# Side-chain replacements in a minibinder for a DUF4830 protein

The site considered here, on a DUF4830 domain-containing protein from Bacillales, mixes aromatic and aliphatic side chains with charged groups and loop backbone. A binder must cover the nonpolar surface without leaving buried polar groups unpaired. All structures, and all effects on binding, are computed rather than measured.

Target sequence: MKGYFFLFLTISLILAGCSSDVKKEIAKKHEEYLSSSGWHVESKTSDEIKTINYYPESLESLKIAGLDLEPYQGKEVKIITYLLKEGQTNGDKMSASIYEMDNEIIGGHGILENWSPGLFSLEDRKRLIEEGITQP

Starting binder, 63 residues: QYREYRPVDYEKNKAIIRENRERLKGVKEGDEEEARKIYEELKKEYGKKLNFPFADFLFLLQQ

In silico complex, binder last:
């Protein structure tokens, strides 16, 4: 009885440690992905698993925002949303979503508050600054 | 492709969606033709108060 108790406790500690290291590697990968386009993470705001089932019009809007999800229709993806350090000129926040399948980044896009379209390409930081949407 | 950014009031557009949640239940389950029909009806009913384009309307329903 005592030996099973100690073994059970040891296994639990190992699993908890592995989970923490995996989460740190994922966060670092996402920070590097966003910083490659000039964006910096403030915090994670959501994390969800979703089966891609977007309408044709939505797929087109995402594609213009730099994310082609047509090949992923019917597939499970993980979508992680980050609040960005960069803000809008009007004081509203900016966010970005990263899409993963099988622990690989398949792409991402930005999110604007109080603009239409509410999506932007992560490659468009310079344009958004020039148009007076994003603070320099 | 190039899209022009226009300021919009998210709260007013979201309030319209909340007011019409019963009409919109089926739309969340994936019929774009029905979604477009309801969207066009709402545009007629609310006029300038509903100024999201259809793609933005769909994203709110799928969120």
């Amino acid at each position: 009885m005592k030996g099973y108790f100690f073994l059970f406790l040891t296994i639990s500690l190992i699993l908890a440690g592995c989970s923490s290291d995996v989460k740190k590697e994922i966060a670092k990968k996402h920070e590097e992905y966003l910083s490659s386009s000039g964006w910096h993470v403030e915090s994670k705001t959501s994390d969800e698993i979703k089966t891609i089932n977007y309408y044709p019009e939505s797929l087109e809007s995402l594609k213009i925002a730099g994310l082609d999800l047509e090949p992923y229709q019917g597939k499970e993806v993980k979508i992680i949303t980050y609040l960005l350090k960069e803000g809008q000129t009007n004081g509203d926040k900016m966010s970005a979503s990263i899409y993963e399948m099988d622990n690989e980044i398949i792409g991402g896009h930005g999110i604007l508050e109080n603009w239409s379209p509410g999506l932007f390409s992560l490659e468009d930081r310079k344009r958004l600054i020039e148009e007076g949407i994003t603070q320099p | 492709q190039y899209r022009e950014y226009r300021p919009v009031d998210y709260e007013k557009n979201k309030a319209i969606i909340r007011e019409n949640r019963e009409r919109l239940k089926g739309v969340k389950e994936g019929d774009e033709e029905e979604a477009r029909k309801i969207y066009e009806e709402l545009k007629k009913e609310y006029g300038k108060k509903l100024n999201f384009p259809f793609a933005d309307f769909l994203f709110l329903l799928q969120q």

The binder's N-terminal loop runs along target N114 to P117, while its second and third helices meet the region from target N53 to L62. Each design is built on, and compared with, the best design so far.

## R3N/Y5P

Binder R3 hydrogen-bonds to target S61, and binder Y5 lies against target L112, W115, P117, R127, L128 and I133. If R3N/Y5P is applied, predicted binding falls sharply. No reliable complex emerges. Proline removes both an aromatic ring and a backbone NH, although the shorter asparagine may share responsibility.

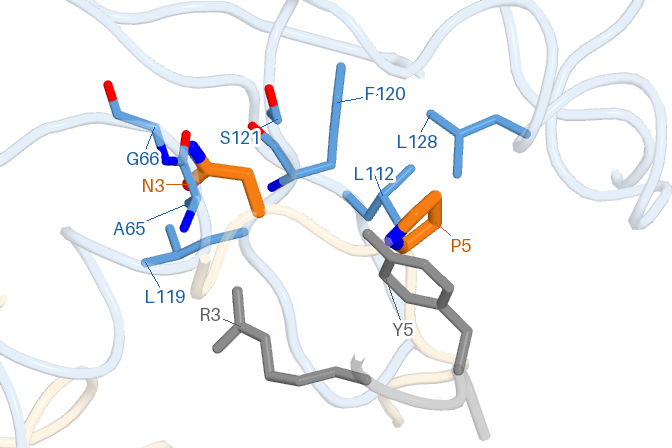
R3N/Y5P overlaid on the earlier pose near target L112, L119 and L128, with old side chains gray, new ones orange and target residues blue. Throughout, dashed lines are the polar contacts of just the one model drawn; only those that persist from model to model count as bonds in the text.

## P7V

Binder P7 rests on target W115. With valine here, predicted binding moves steeply downward. The variant cannot be placed with confidence. Valine is also nonpolar, so proline probably matters for restraining the loop or for its particular fit against the indole.

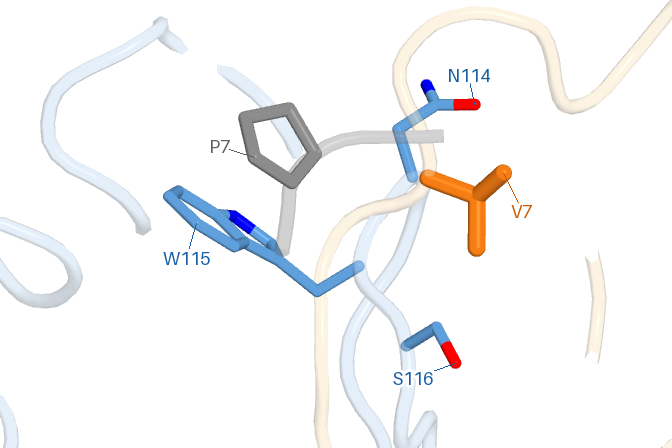
P7V overlaid on the earlier pose beside target N114, W115 and S116.

## K28P

Binder K28, in a loop, only grazes target Y55. K28P is likely on par with the best design so far. Proline is equally peripheral, which may explain the tolerance, and it is not retained.

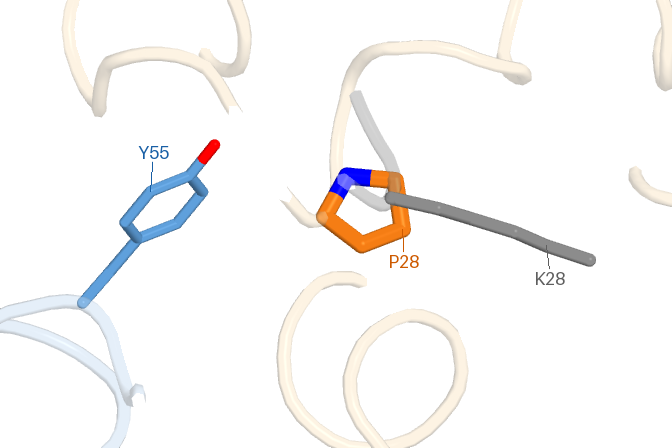
K28P near target Y55.

## A35R

Binder A35, in the second helix, has no persistent contact with the target. The A35R variant is predicted to bind far more tightly and is carried forward. Arginine lies along target N53 and hydrogen-bonds to its backbone, while its own backbone bonds to target Y55. Binder L24 now reaches that tyrosine, and binder E32 bonds to target N53, although binder R3 releases target S61. A long hydrogen-bond donor apparently recruits polar groups beyond alanine's reach.

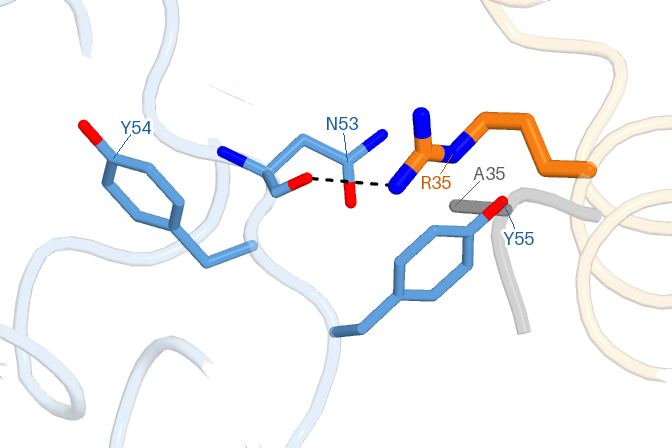
A35R beside target N53, Y54 and Y55, with the old binder overlaid on the new pose.

## L24W/F52Q

Binder L24, in the first helix, touches target Y55, while the binder's loop residue F52 brushes target S116. Swap in L24W/F52Q and the predicted result is a much weaker binder. Tryptophan makes no lasting contact, and glutamine remains marginal. The indole may be too bulky, or losing phenylalanine may disturb the binder's fold.

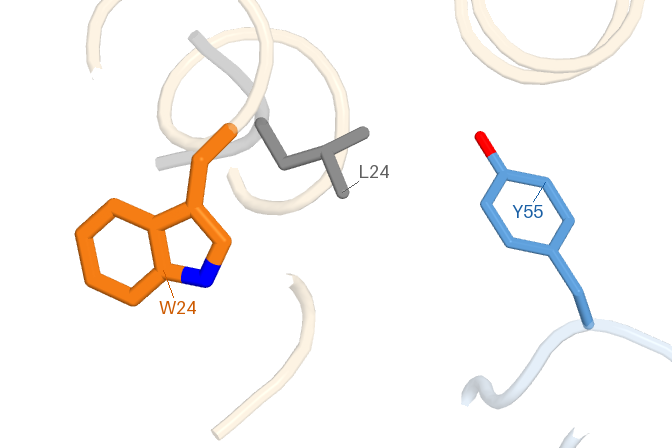
L24W near target Y55.

## P7R/R35F

Binder P7 contacts target W115, and binder R35 bonds to target N53 and Y55. P7R/R35F seems to diminish predicted affinity greatly. R7 still touches target W115 and adds a salt bridge to target D92, while F35 meets target Y55 without arginine's hydrogen bonds. The new ion pair apparently cannot offset the loss of proline, of those bonds, or of both.

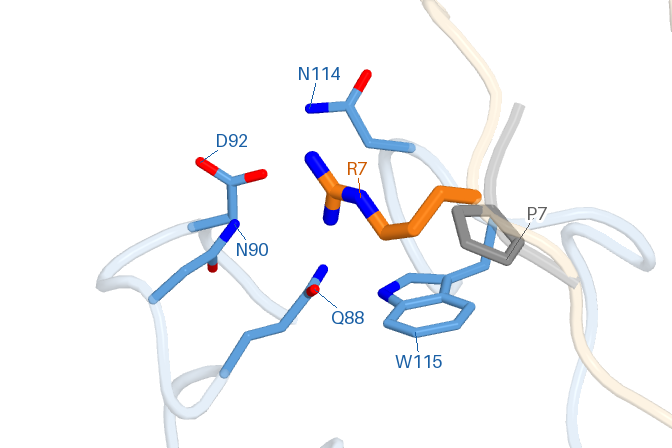
P7R among target N90, D92 and W115.

## Q63W

The binder's terminal Q63 skims target K50. If Q63W is applied, binding is expected to drop substantially. Tryptophan lies against target Y55 and forms a backbone hydrogen bond with it, but binder L24 and L58 both lose that tyrosine. The new ring seems to compete with existing packing.

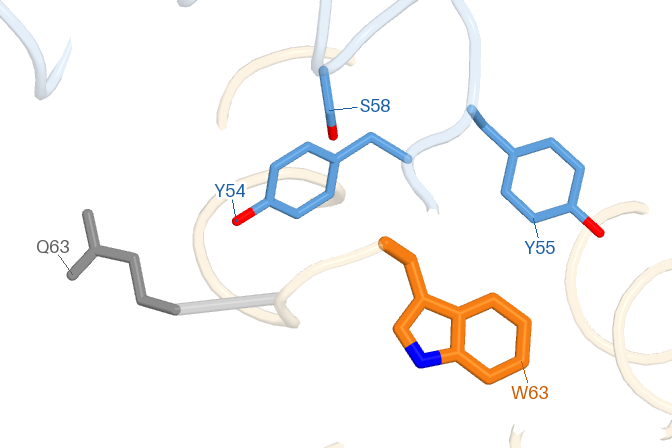
Q63W beside target Y54, Y55 and S58, with the old binder overlaid on the new pose.

## R3Y

Binder R3 now lies against target I64 and P117, with its backbone bonded to target R127. For R3Y, the predicted direction is downward. Tyrosine keeps these contacts and adds target S61, A65 and L119, yet binder Y5 and Y10 lose hydrogen bonds to the backbone of target L119 and W115, respectively. Accommodating the rigid ring may shift the rest of the loop.

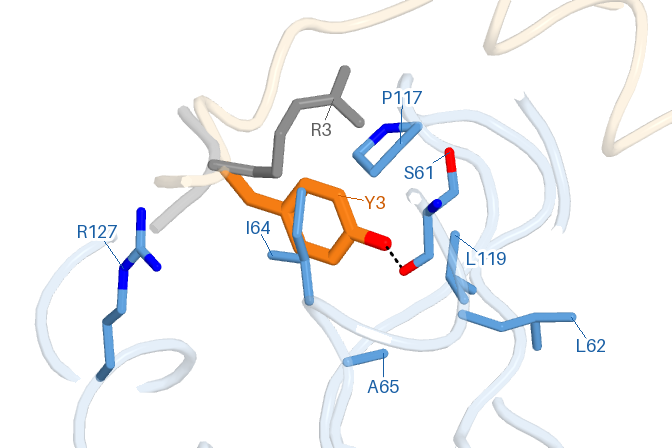
R3Y among target S61, I64, A65, P117 and L119.

## L24Y

Binder L24 sits against target Y55. L24Y likely makes a far poorer binder. Tyrosine preserves the contact, but hydrogen bonds from binder E32 to target N53 and binder Q62 to target S58 disappear. As with tryptophan, an aromatic ring may be too large for this junction.

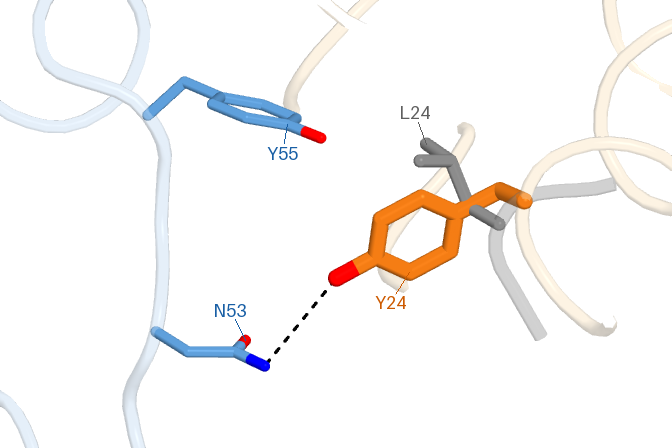
L24Y beside target N53 and Y55.

## R3L/D56Q

Binder R3 contacts target I64 and P117, and binder D56, in the third helix, hydrogen-bonds to target S116. The R3L/D56Q variant is predicted to bind about as tightly as the best design so far. Leucine adds target A65 and F120, and glutamine bonds instead to the backbone of target E113. Binder Y5 leaves target L112, W115 and P117 for S121 and D124. Gains and losses may cancel, and neither replacement is kept.

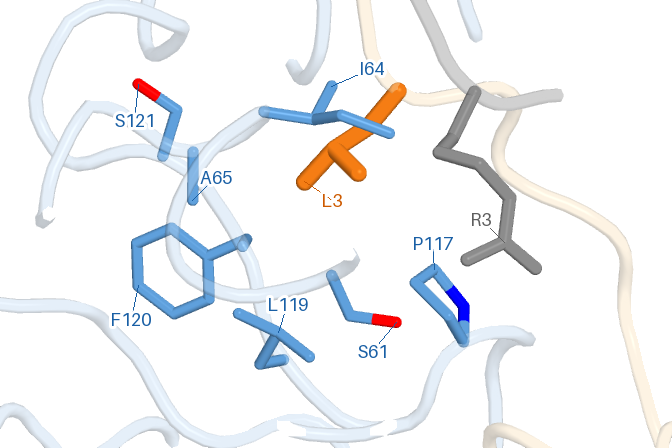
R3L among target I64, A65, P117 and F120.

## L58F

Binder L58, in the third helix, spans target Y55 and E57. Swap in phenylalanine and the binder ends up much weaker in the prediction. F58 keeps only target Y55, which binder L24 no longer reaches. This again suggests crowding around that tyrosine.

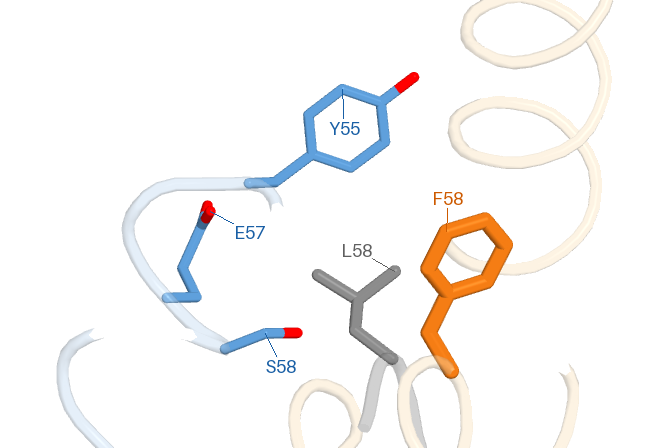
L58F beside target Y55, E57 and S58.

## F59I

Binder F59, also in the third helix, lies against target L62 and L119, with a backbone hydrogen bond to target S58. F59I seems to enhance predicted affinity and is carried forward. Isoleucine retains both leucine contacts and trades the hydrogen bond for packing against target S58. An aliphatic chain may fit this nonpolar patch better than a flat ring.

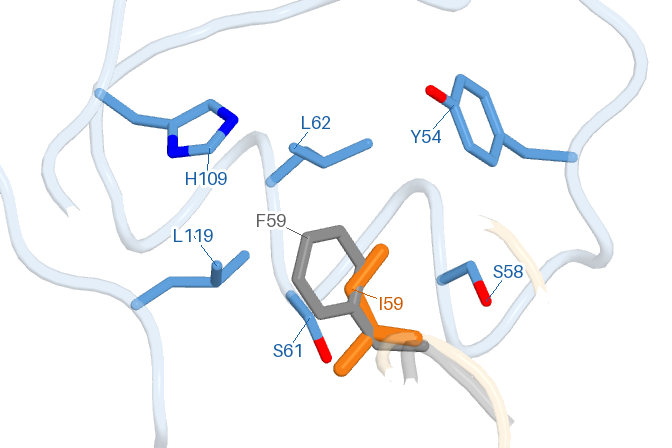
F59I among target S58, L62 and L119.

## Y10H/L58K

Binder Y10 lies along target N114 and W115, bonding to the latter's backbone, and binder L58 touches target Y55 and E57. If Y10H/L58K is applied, predicted binding declines severely. No dependable pose is found. Histidine lacks tyrosine's reach, and lysine brings charge to a packing position, so either could be responsible.

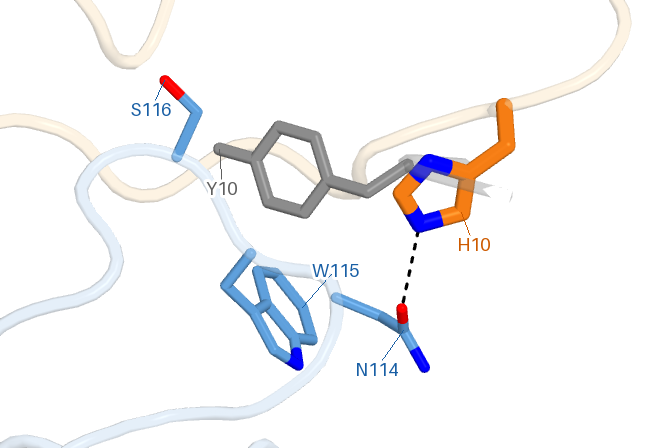
Y10H near target N114, W115 and S116.

## I38L

Binder I38, in the second helix, makes only glancing contact with target Y55. With I38L, predicted binding stays level. The isomeric leucine is just as marginal, consistent with a minor interface role, and it is not adopted.

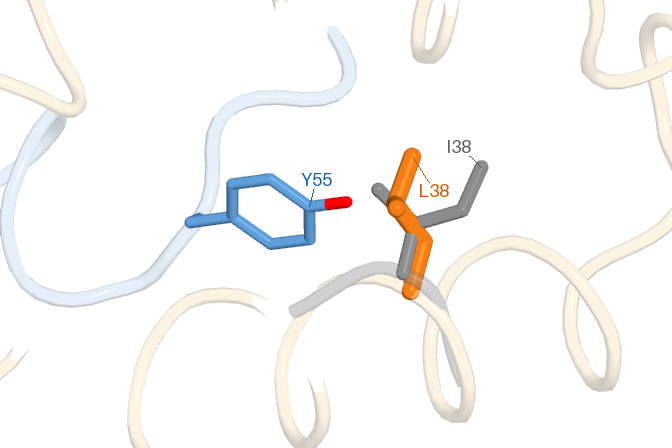
I38L near target Y55.

## Y5P/R35L

Binder Y5 covers the target patch around W115 and L128, and binder R35 bonds to target N53 and Y55. Y5P/R35L likely gives a far poorer binder. The complex has no convincing arrangement. Proline gives up the ring's broad contact and leucine has no side-chain donor, but their effects cannot be separated.

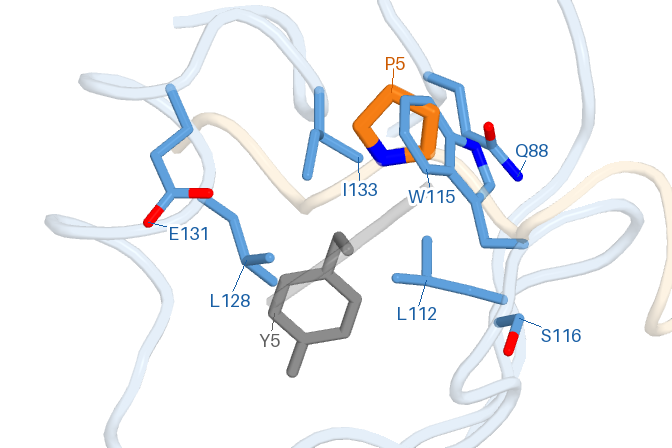
Y5P overlaid on the earlier pose near target L112, W115, L128 and I133.

## A55Y/I59M

Binder A55, in the third helix, touches target E57, and binder I59 contacts target S58, L62 and L119. The A55Y/I59M variant is predicted to bind more tightly, and both replacements are kept. The new binder tyrosine stays against target E57, while methionine additionally reaches target Y54. Binder R3 regains its hydrogen bond to target S61. The larger ring, the flexible thioether chain, or both may improve the fit.

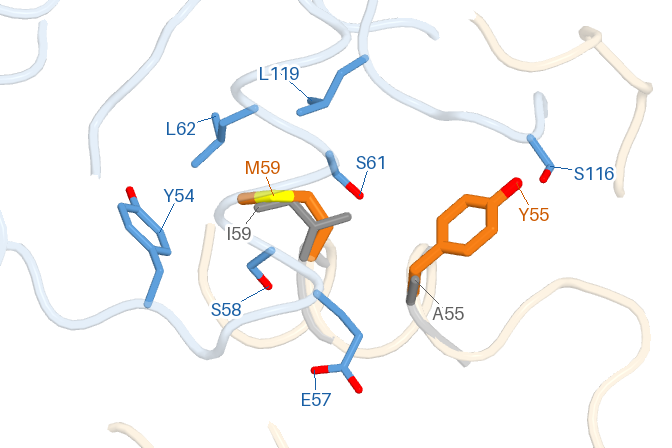
A55Y/I59M among target Y54, E57, S58, L62 and L119.

## What the target asks of a binder

The best design overall carries A35R/A55Y/F59M and is predicted, with a confident interface, to bind far better than the start.

Final sequence: QYREYRPVDYEKNKAIIRENRERLKGVKEGDEEERRKIYEELKKEYGKKLNFPFYDFLMLLQQ

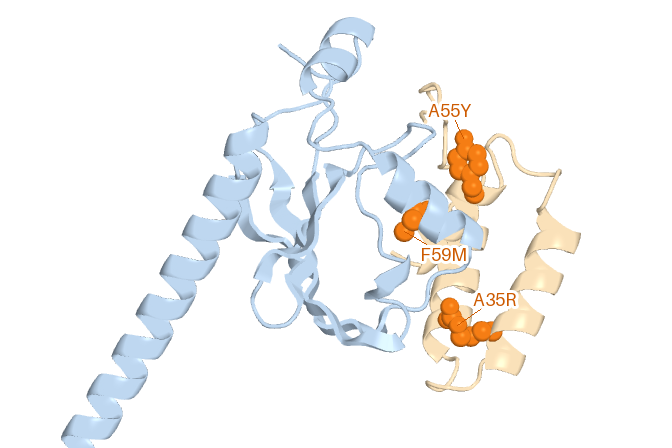
The final complex, with the target pale blue, the binder pale orange and side chains that differ from the start as orange spheres.

Along target N114 to P117, the predictions favor a loop that pairs backbone with backbone and holds proline at binder position 7. They also support keeping binder Y5 and Y10 against target W115, although these were only replaced alongside other residues. Binder position 3 accepts arginine, or leucine when paired with D56Q, more readily than tyrosine.

Across the helical face, the predictions favor arginine at binder position 35, bonding to the backbone of target N53, and isoleucine or methionine at 59, against target L62 and L119. Tyrosine at binder position 55, beside target E57, is supported only together with methionine at 59. Binder positions 28 and 38 tolerate the replacements tried.

Around target Y55, the predictions favor leucines at binder positions 24 and 58 and argue against aromatic rings there or tryptophan at 63. New contacts that displace established ones are the main thing to avoid.